Improving a nanobody against a bacterial DsrE/DsrF-like protein

The target is a bacterial DsrE/DsrF-like family protein: MNDARTVILHASQNPHDVTRAVNSARHLHAAHPELDVRVIVNGSALDGLLASGAPSAPDGVRVQACAVGLGKRGADADALPRGVETVPGAITTIVEAELAGAVYVRI

The starting nanobody, numbered sequentially, is: QLQLVESGGGLVQAGGSLRLSCTASGSTQVMGWFRQGPGKEREFVAVINDSGGFIYYVDSVKGRFTISRDNAKNTLYLQMNSLKSEDTAVYYCAAVDEDDENEFDYWGKGTRVTVSS

Co-folded model of the target and the binder:
């Protein structure tokens, strides 16, 4: 029975949004381990994943970065923090998840 | 605006190889390949940036497909090895507009790949 509800925490505007989103995701997962918690990162927030000291993906949390934005920034795939995944396009990924019933929170 | 023309599709037996090409009418930073199988949604295959320093593949093609580009010719390639029947699809070249950071904006008409058993 796949009744897990997806929660998207969206970091898009500032580099520090990714740290705030990952911290919120960690707390949300700890409080509600049944939730499928996804942090989706695009736009200027991607610089927060590429910066020194960027957060790794917490256990039980999916952190997903936009491939288009990474490509535009000249990012090396190996430069992503431990556990960070890639999605082809953040906006399409978010819309598809919401149409499938995900809860959306902008960080 | 930017025009993308794919070529190289055809019929190939399972286990075989095929190389797709896509000629762009101008330069762009980010290009990729997508595919649409019979009765399926279009899906991402691979992406590459202009330097080749960023490359990302969907898991189902890792180790079998190689994306590359020749910037002097404005041409994108997809080398497809160890082909399987599930690789049968129309393959689309795509590119991102210079002012967009989020989505692929330009699309070719596609080239058909059929993998027979």
């Amino acid at each position: 029975m796949n009744d897990a509800r997806t929660v998207i925490l969206h970091a898009s505007q500032n580099p520090h949004d990714v740290t705030r989103a990952v911290n919120s995701a960690r707390h949300l997962h700890a409080a509600h381990p049944e939730l499928d918690v996804r942090v989706i990162v695009n736009g200027s927030a991607l610089d927060g994943l590429l910066a020194s000291g960027a957060p790794s993906a917490p256990d039980g949390v999916r952190v997903q970065a936009c491939a288009v934005g990474l490509g535009k920034r000249g990012a090396d795939a190996d430069a992503l923090p431990r556990g960070v995944e890639t999605v082809p396009g953040a906006i399409t990924t978010i819309v598809e998840a919401e149409l499938a019933g995900a809860v959306y929170v902008r960080i | 605006q930017l025009q993308l023309v794919e070529s190289g599709g055809g019929l190939v037996q399972a286990g075989g190889s095929l190389r797709l090409s896509c000629t762009a009418s101008g330069s762009t930073q980010v290009m990729g390949w997508f595919r649409q199988g019979p009765g399926k949604e279009r899906e991402f295959v691979a992406v590459i940036n202009d330097s080749g320093g960023f490359i990302y593949y969907v898991d189902s093609v890792k180790g079998r497909f190689t994306i590359s580009r020749d910037n002097a010719k404005n041409t994108l390639y997809l080398q497809m090895n160890s082909l399987k029947s599930e690789d049968t699809a129309v393959y689309y070249c795509a590119a991102v507009d210079e002012d967009d950071e989020n989505e692929f904006d330009y699309w070719g008409k596609g080239t058909r790949v059929t993998v027979s058993s």

Nothing here has been measured; all structures and effects on binding are computed.

The first round makes V47L and Y56D, on either side of the binder's CDR2. Val47 only grazes target Ala67, and Tyr56 rests against target Thr86. Think of the pair as a predicted upgrade to binding, and both swaps enter the working design. Leu47 now sits against Ala67, probably thanks to its extra reach, while Asp56 hydrogen-bonds to Thr86. Either could account for the gain.

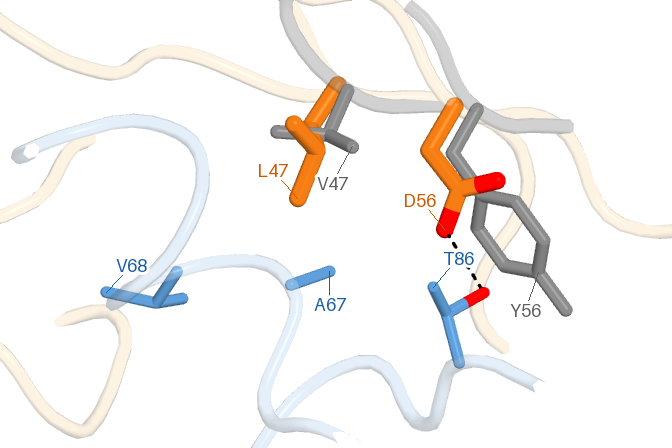
V47L and Y56D with target Ala67, Val68 and Thr86, showing old side chains in gray, new ones in orange and the target's in blue. Each close-up shows one of several predicted models, with close polar atoms joined by dashes; the discussion ignores those that don't recur across predictions.

Round two tries N49S and D100S. Asn49 in CDR2 touches target Gly71 and hydrogen-bonds to its backbone, while Asp100 in CDR3 makes a backbone hydrogen bond with target Lys72. The sequence containing these swaps is predicted to bind more loosely and is dropped. Ser49 keeps the touch but seems too short for the bond. Ser100 keeps its bond, yet binder Asp97, Glu98 and Glu101 lose backbone bonds, suggesting a shifted loop.

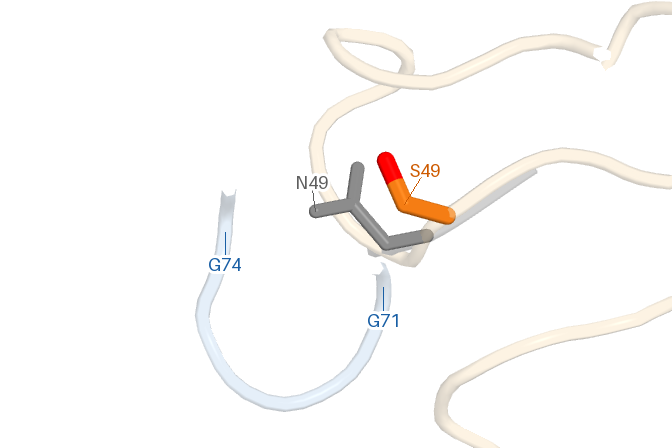
N49S beside target Gly71 and Gly74.

Next come D100K and E101G. Asp100 has its link to target Lys72, while Glu101 forms a salt bridge with target Arg73 and a backbone-to-backbone bond with target Gly69. Following these swaps, the binder is expected to hold far less tightly. It cannot be placed reliably, so its contacts are unknown. Removing two acids and adding a lysine plausibly suits this positive patch poorly.

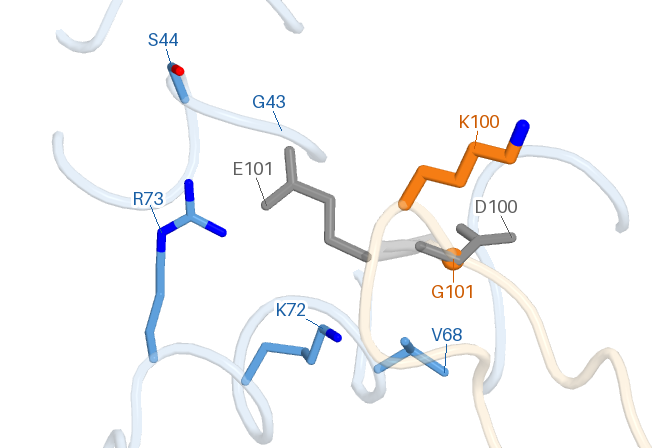
D100K and E101G overlaid on the earlier pose, with target Gly43, Ser44, Val68, Lys72 and Arg73.

Round four pairs V96K with E101T. Val96 lies against target Val68, and Glu101 holds target Gly69 and Arg73. This amounts to a large predicted downgrade, again without a dependable bound structure. Threonine cannot form the salt bridge, and lysine may put a charge against a hydrophobic surface.

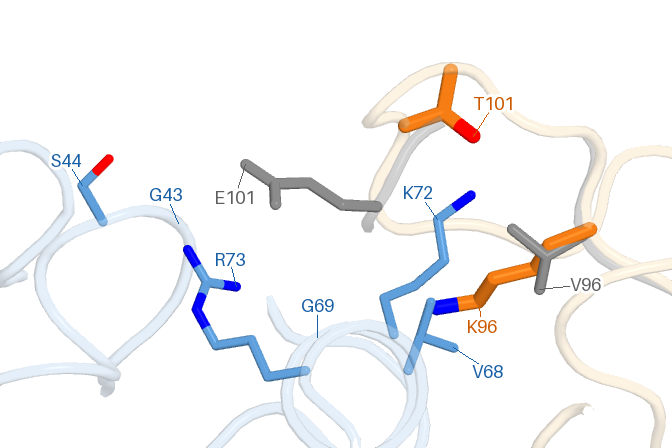
V96K and E101T overlaid on the earlier pose, with target Gly43, Ser44, Val68, Gly69, Lys72 and Arg73.

Round five makes L47W and F54Q. Leu47 meets target Ala67, while Phe54 spreads across target Ala67, Leu70, Gly71, Ala75 and Ala77. This sequence is modelled as binding far more loosely, with no trustworthy placement. Glutamine is probably a poor cover for that nonpolar patch, and tryptophan may be too large for the leucine's space.

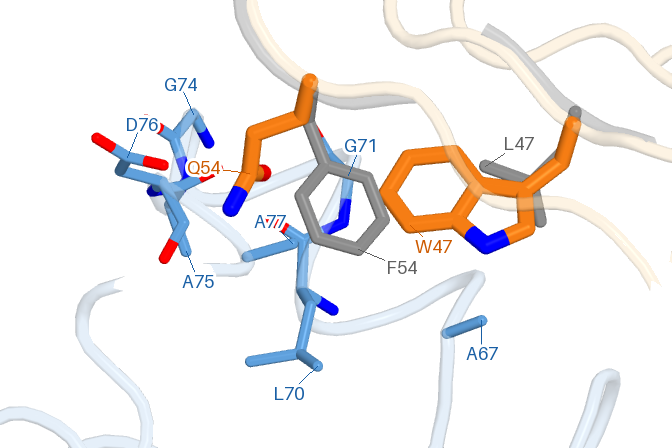
L47W and F54Q overlaid on the earlier pose, near target Ala67, Leu70, Gly71, Ala75 and Ala77.

Round six combines L47W with N49Y, changing the residues that touch target Ala67 and bond to target Gly71. With both, the binder is predicted to hold much less tightly. Its position is too uncertain to read contacts from, though two big rings could well crowd the target helix.

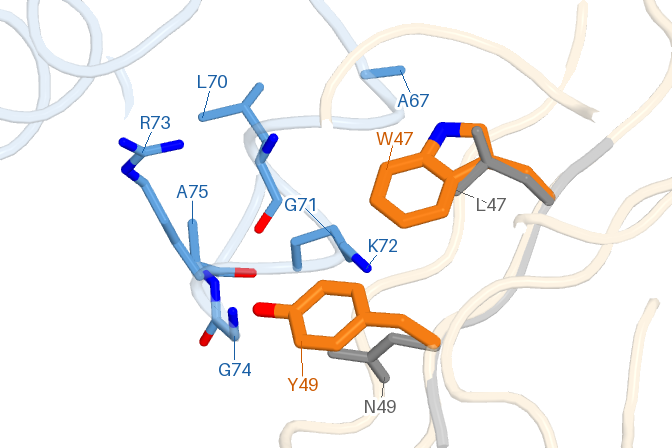
L47W and N49Y overlaid on the earlier pose, with target Ala67 and Leu70 through Ala75.

Round seven tries Q29Y and L47T. In the working design, Gln29 of CDR1 lies along target Lys72 and bonds to its backbone, and Leu47 meets target Ala67. Think of this as a large computed downgrade. Both new side chains only skim those partners, so lost contact at either site may be responsible.

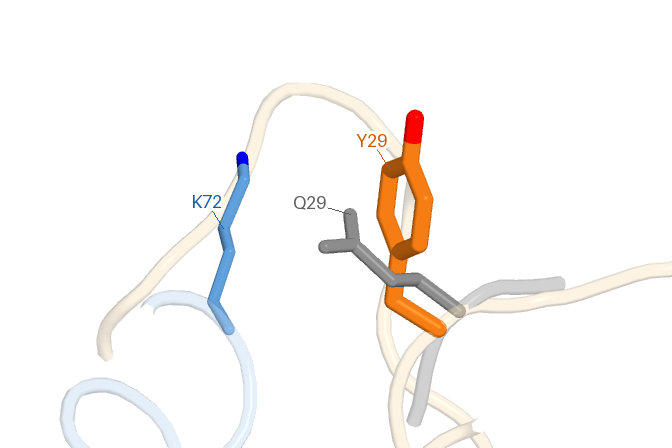
Q29Y beside target Lys72.

Round eight brings N49G and F104L. Asn49 bonds to target Gly71, and Phe104 in CDR3 covers target Val68. The sequence carrying them is predicted to bind far more loosely. Leu104 still reaches Val68, but Gly49 loses the bond and hardly meets Gly71, a likely cost. Elsewhere, binder Gln29 stops leaning on target Lys72, and binder Phe34 picks up target Pro88.

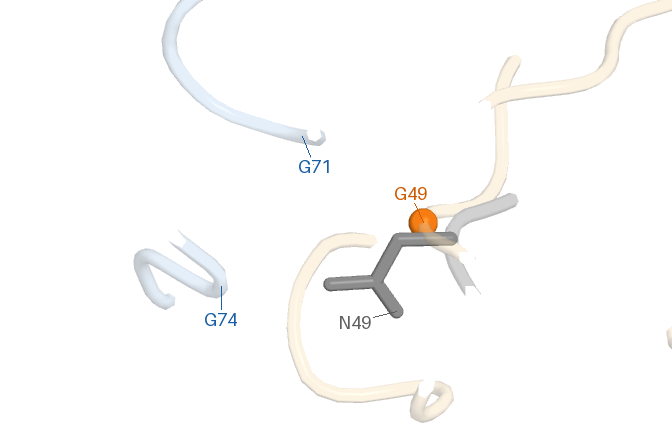
N49G beside target Gly71 and Gly74.

Round nine makes Q29Y and N102H. Gln29 engages target Lys72, while Asn102 hydrogen-bonds to target Asn42 and rests on target Ile91. After these swaps, the binder is expected to hold less tightly, so the working design is still that of round one. His102 keeps both contacts. Tyr29 touches Lys72 without bonding to it, and binder Asp97 also loses its bond there, which may explain the decline.

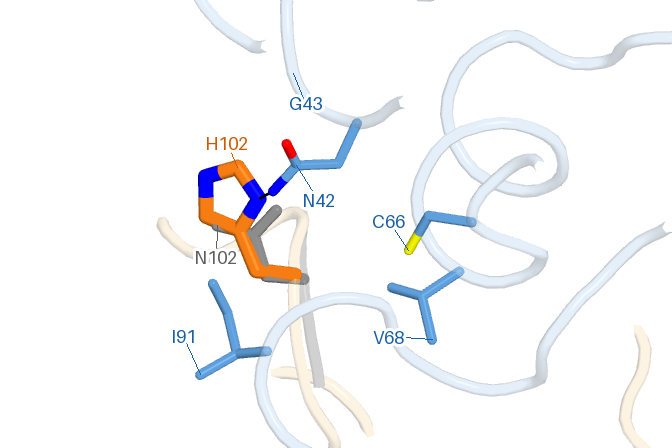
N102H among target Asn42, Gly43, Cys66, Val68 and Ile91.

Round ten pairs Q29D with G53S. Gln29 bonds to the backbone of target Lys72, and Gly53 in CDR2 just brushes target Ala75 and Asp76. Count this as a predicted upgrade, with both swaps carried forward. Asp29 trades the backbone bond for a salt bridge to Lys72, which binder Val96 now touches too. Ser53 remains peripheral, so charge pairing is the likelier cause, though it is not tested alone.

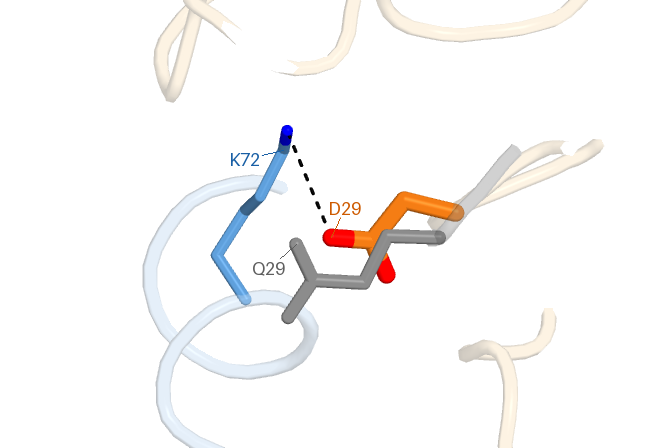
Q29D beside target Lys72.

Round eleven tries E101N and N102H. Glu101 holds target Gly69 and Arg73, and Asn102 holds target Asn42 and Ile91. The resulting sequence is computed to bind more loosely. All those contacts go, leaving Asn101 scarcely engaged and His102 against target Val68. Binder Glu98 and Asp100 lose their bonds to target Lys72 as binder Asp99 gains one, so the loop appears to slip.

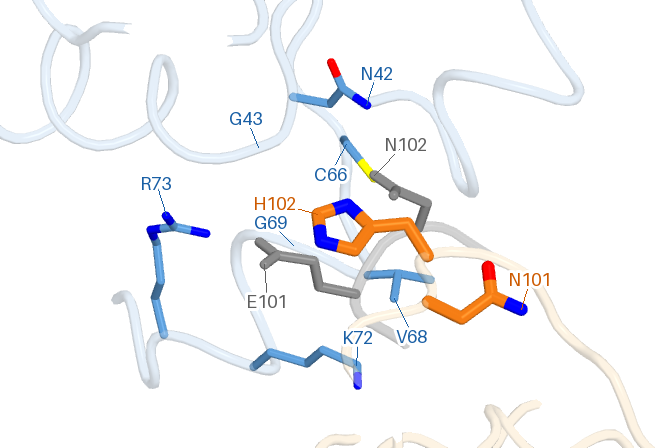
E101N and N102H near target Asn42, Val68, Gly69, Lys72 and Arg73.

Round twelve makes N102D and E103F. Both old residues touch target Ile91, with Asn102 bonding to target Asn42 and Glu103 to target Thr92. Following these swaps, the binder is predicted to hold more tightly and becomes the working design. Asp102 preserves the asparagine's contacts, Phe103 stays on Ile91 without the Thr92 bonds, and binder Leu47 gains target Val68. A ring may suit the nonpolar Ile91 better than an acid does, but Asp102 could contribute too.

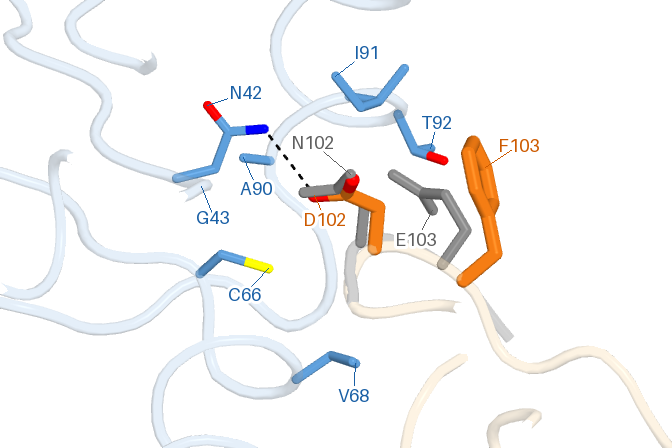
N102D and E103F near target Asn42, Val68, Ile91 and Thr92.

Round thirteen brings D97S and D102R. Asp97 has a backbone bond with target Lys72, and Asp102 contacts target Asn42 and Ile91. Think of the pair as a large modelled downgrade. Ser97 keeps its bond, but Arg102 retains only Ile91. Binder Glu101 also lets go of target Gly69, and binder Leu47 of target Val68. Arginine's length and the loss of negative charge are both plausible causes.

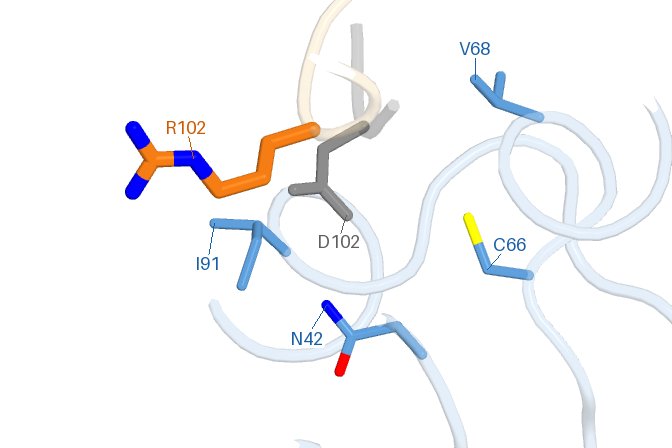
D102R among target Asn42, Cys66, Val68 and Ile91.

Round fourteen tries N49I and S53D. Asn49 bonds to target Gly71, while Ser53 skirts target Gly74 through Ala77. The sequence containing them is predicted to bind far more loosely. Ile49 touches Gly71 but cannot supply the hydrogen bond, and Asp53 lands near target Asp76, where the two acids probably repel.

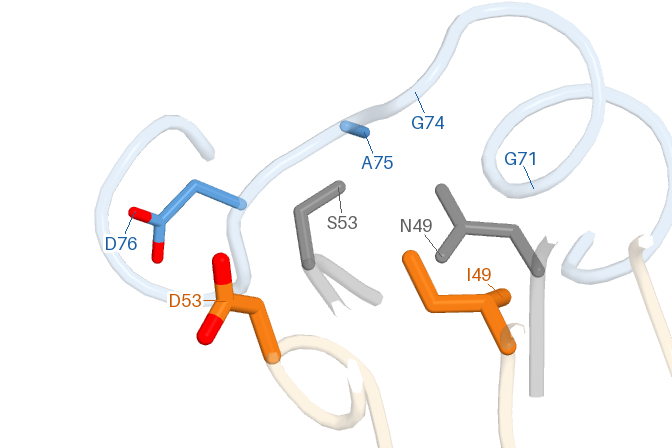
N49I and S53D with target Gly71, Gly74, Ala75 and Asp76.

Round fifteen combines L47M and E101T. Leu47 lies against target Ala67 and Val68, and Glu101 engages target Gly69, Lys72 and Arg73. With these swaps, the binder is expected to hold much less tightly. Met47 keeps its partners and adds target Pro88, whereas Thr101 has just a backbone bond with Lys72. Both the Arg73 salt bridge and binder Asp29's bridge to Lys72 vanish, which likely outweighs the added contact.

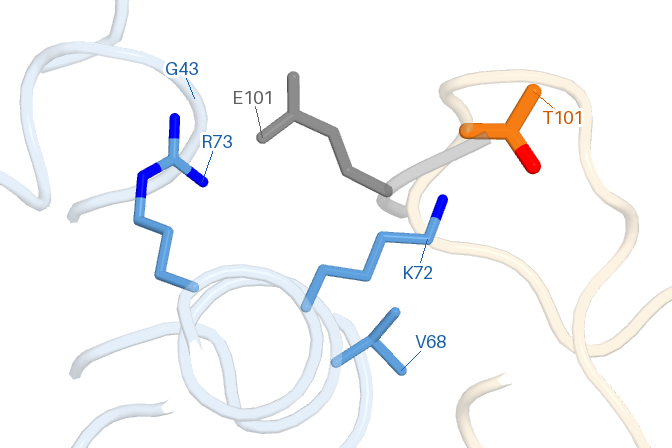
E101T with target Gly43, Val68, Lys72 and Arg73.

Round sixteen makes V30A and D102M. Val30 in CDR1 nestles against target Gly71 and Lys72, and Asp102 contacts target Asn42 and Ile91. Read this as a large predicted downgrade. Ala30 makes no lasting contact, Met102 loses the Asn42 bond, and binder Asp29 and Asp97 each lose a contact with Lys72. Alanine is probably too small, and methionine lacks a suitable polar tip.

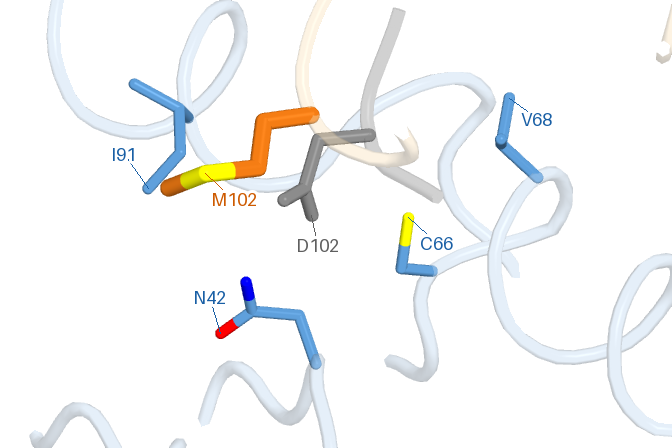
D102M among target Asn42, Cys66, Val68 and Ile91.

Round seventeen pairs D56S with D100G. Asp56 touches target Ala67 and bonds to target Thr86, and Asp100 has its backbone bond with target Lys72. This sequence is predicted to bind more loosely. Ser56 hardly reaches either partner. Gly100 keeps its bond, but binder Glu101 loses target Gly69 and Lys72, hinting, as in round two, that Asp100 helps shape the loop.

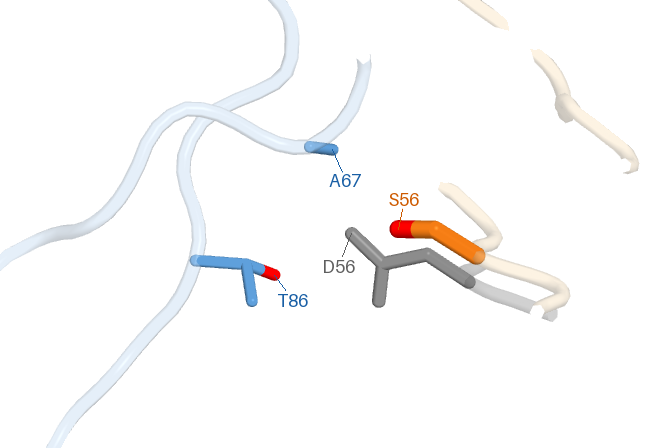
D56S beside target Ala67 and Thr86.

The best design is that of round twelve, carrying Q29D, V47L, G53S, Y56D, N102D and E103F. It has a confidently modelled interface and is predicted to bind far better than the start: QLQLVESGGGLVQAGGSLRLSCTASGSTDVMGWFRQGPGKEREFVALINDSGSFIDYVDSVKGRFTISRDNAKNTLYLQMNSLKSEDTAVYYCAAVDEDDEDFFDYWGKGTRVTVSS

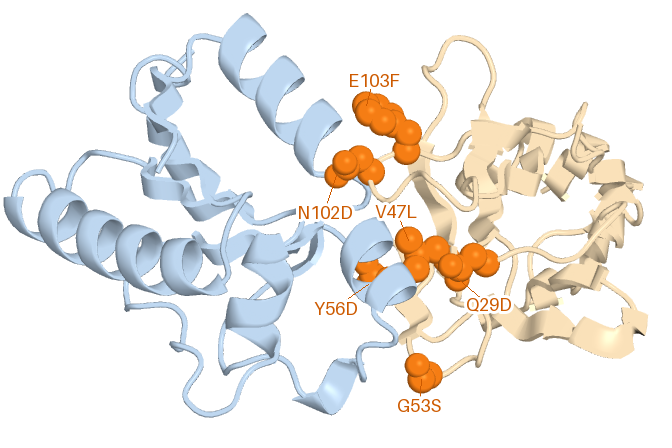
The final complex, with the target pale blue, the binder pale orange and side chains that differ from the start as orange spheres.

The predictions favor a binder that meets the target's Lys72 and Arg73 with acids, at binder positions 29 and 101, supported by CDR3 backbone bonds. They also favor nonpolar cover nearby: binder Leu47, Val96 and Phe104 around target Ala67 and Val68, binder Val30 at target Gly71, and binder Phe54 across the patch around target Leu70. Short polar side chains fit where hydrogen bonds form, with binder Asn49, Asp56 and Asp102 facing target Gly71, Thr86 and Asn42 respectively. Beside target Ile91, binder position 103 accepts phenylalanine.

Since the swaps come in pairs, each preference is an inference. With that caution, the predictions argue against replacing the binder's Glu101 or Asn49, adding positive charge to CDR3, putting tryptophan at 47 or a bulky residue at 102, shrinking 30, 56 or 100, and placing an acid at 53 next to the target's Asp76.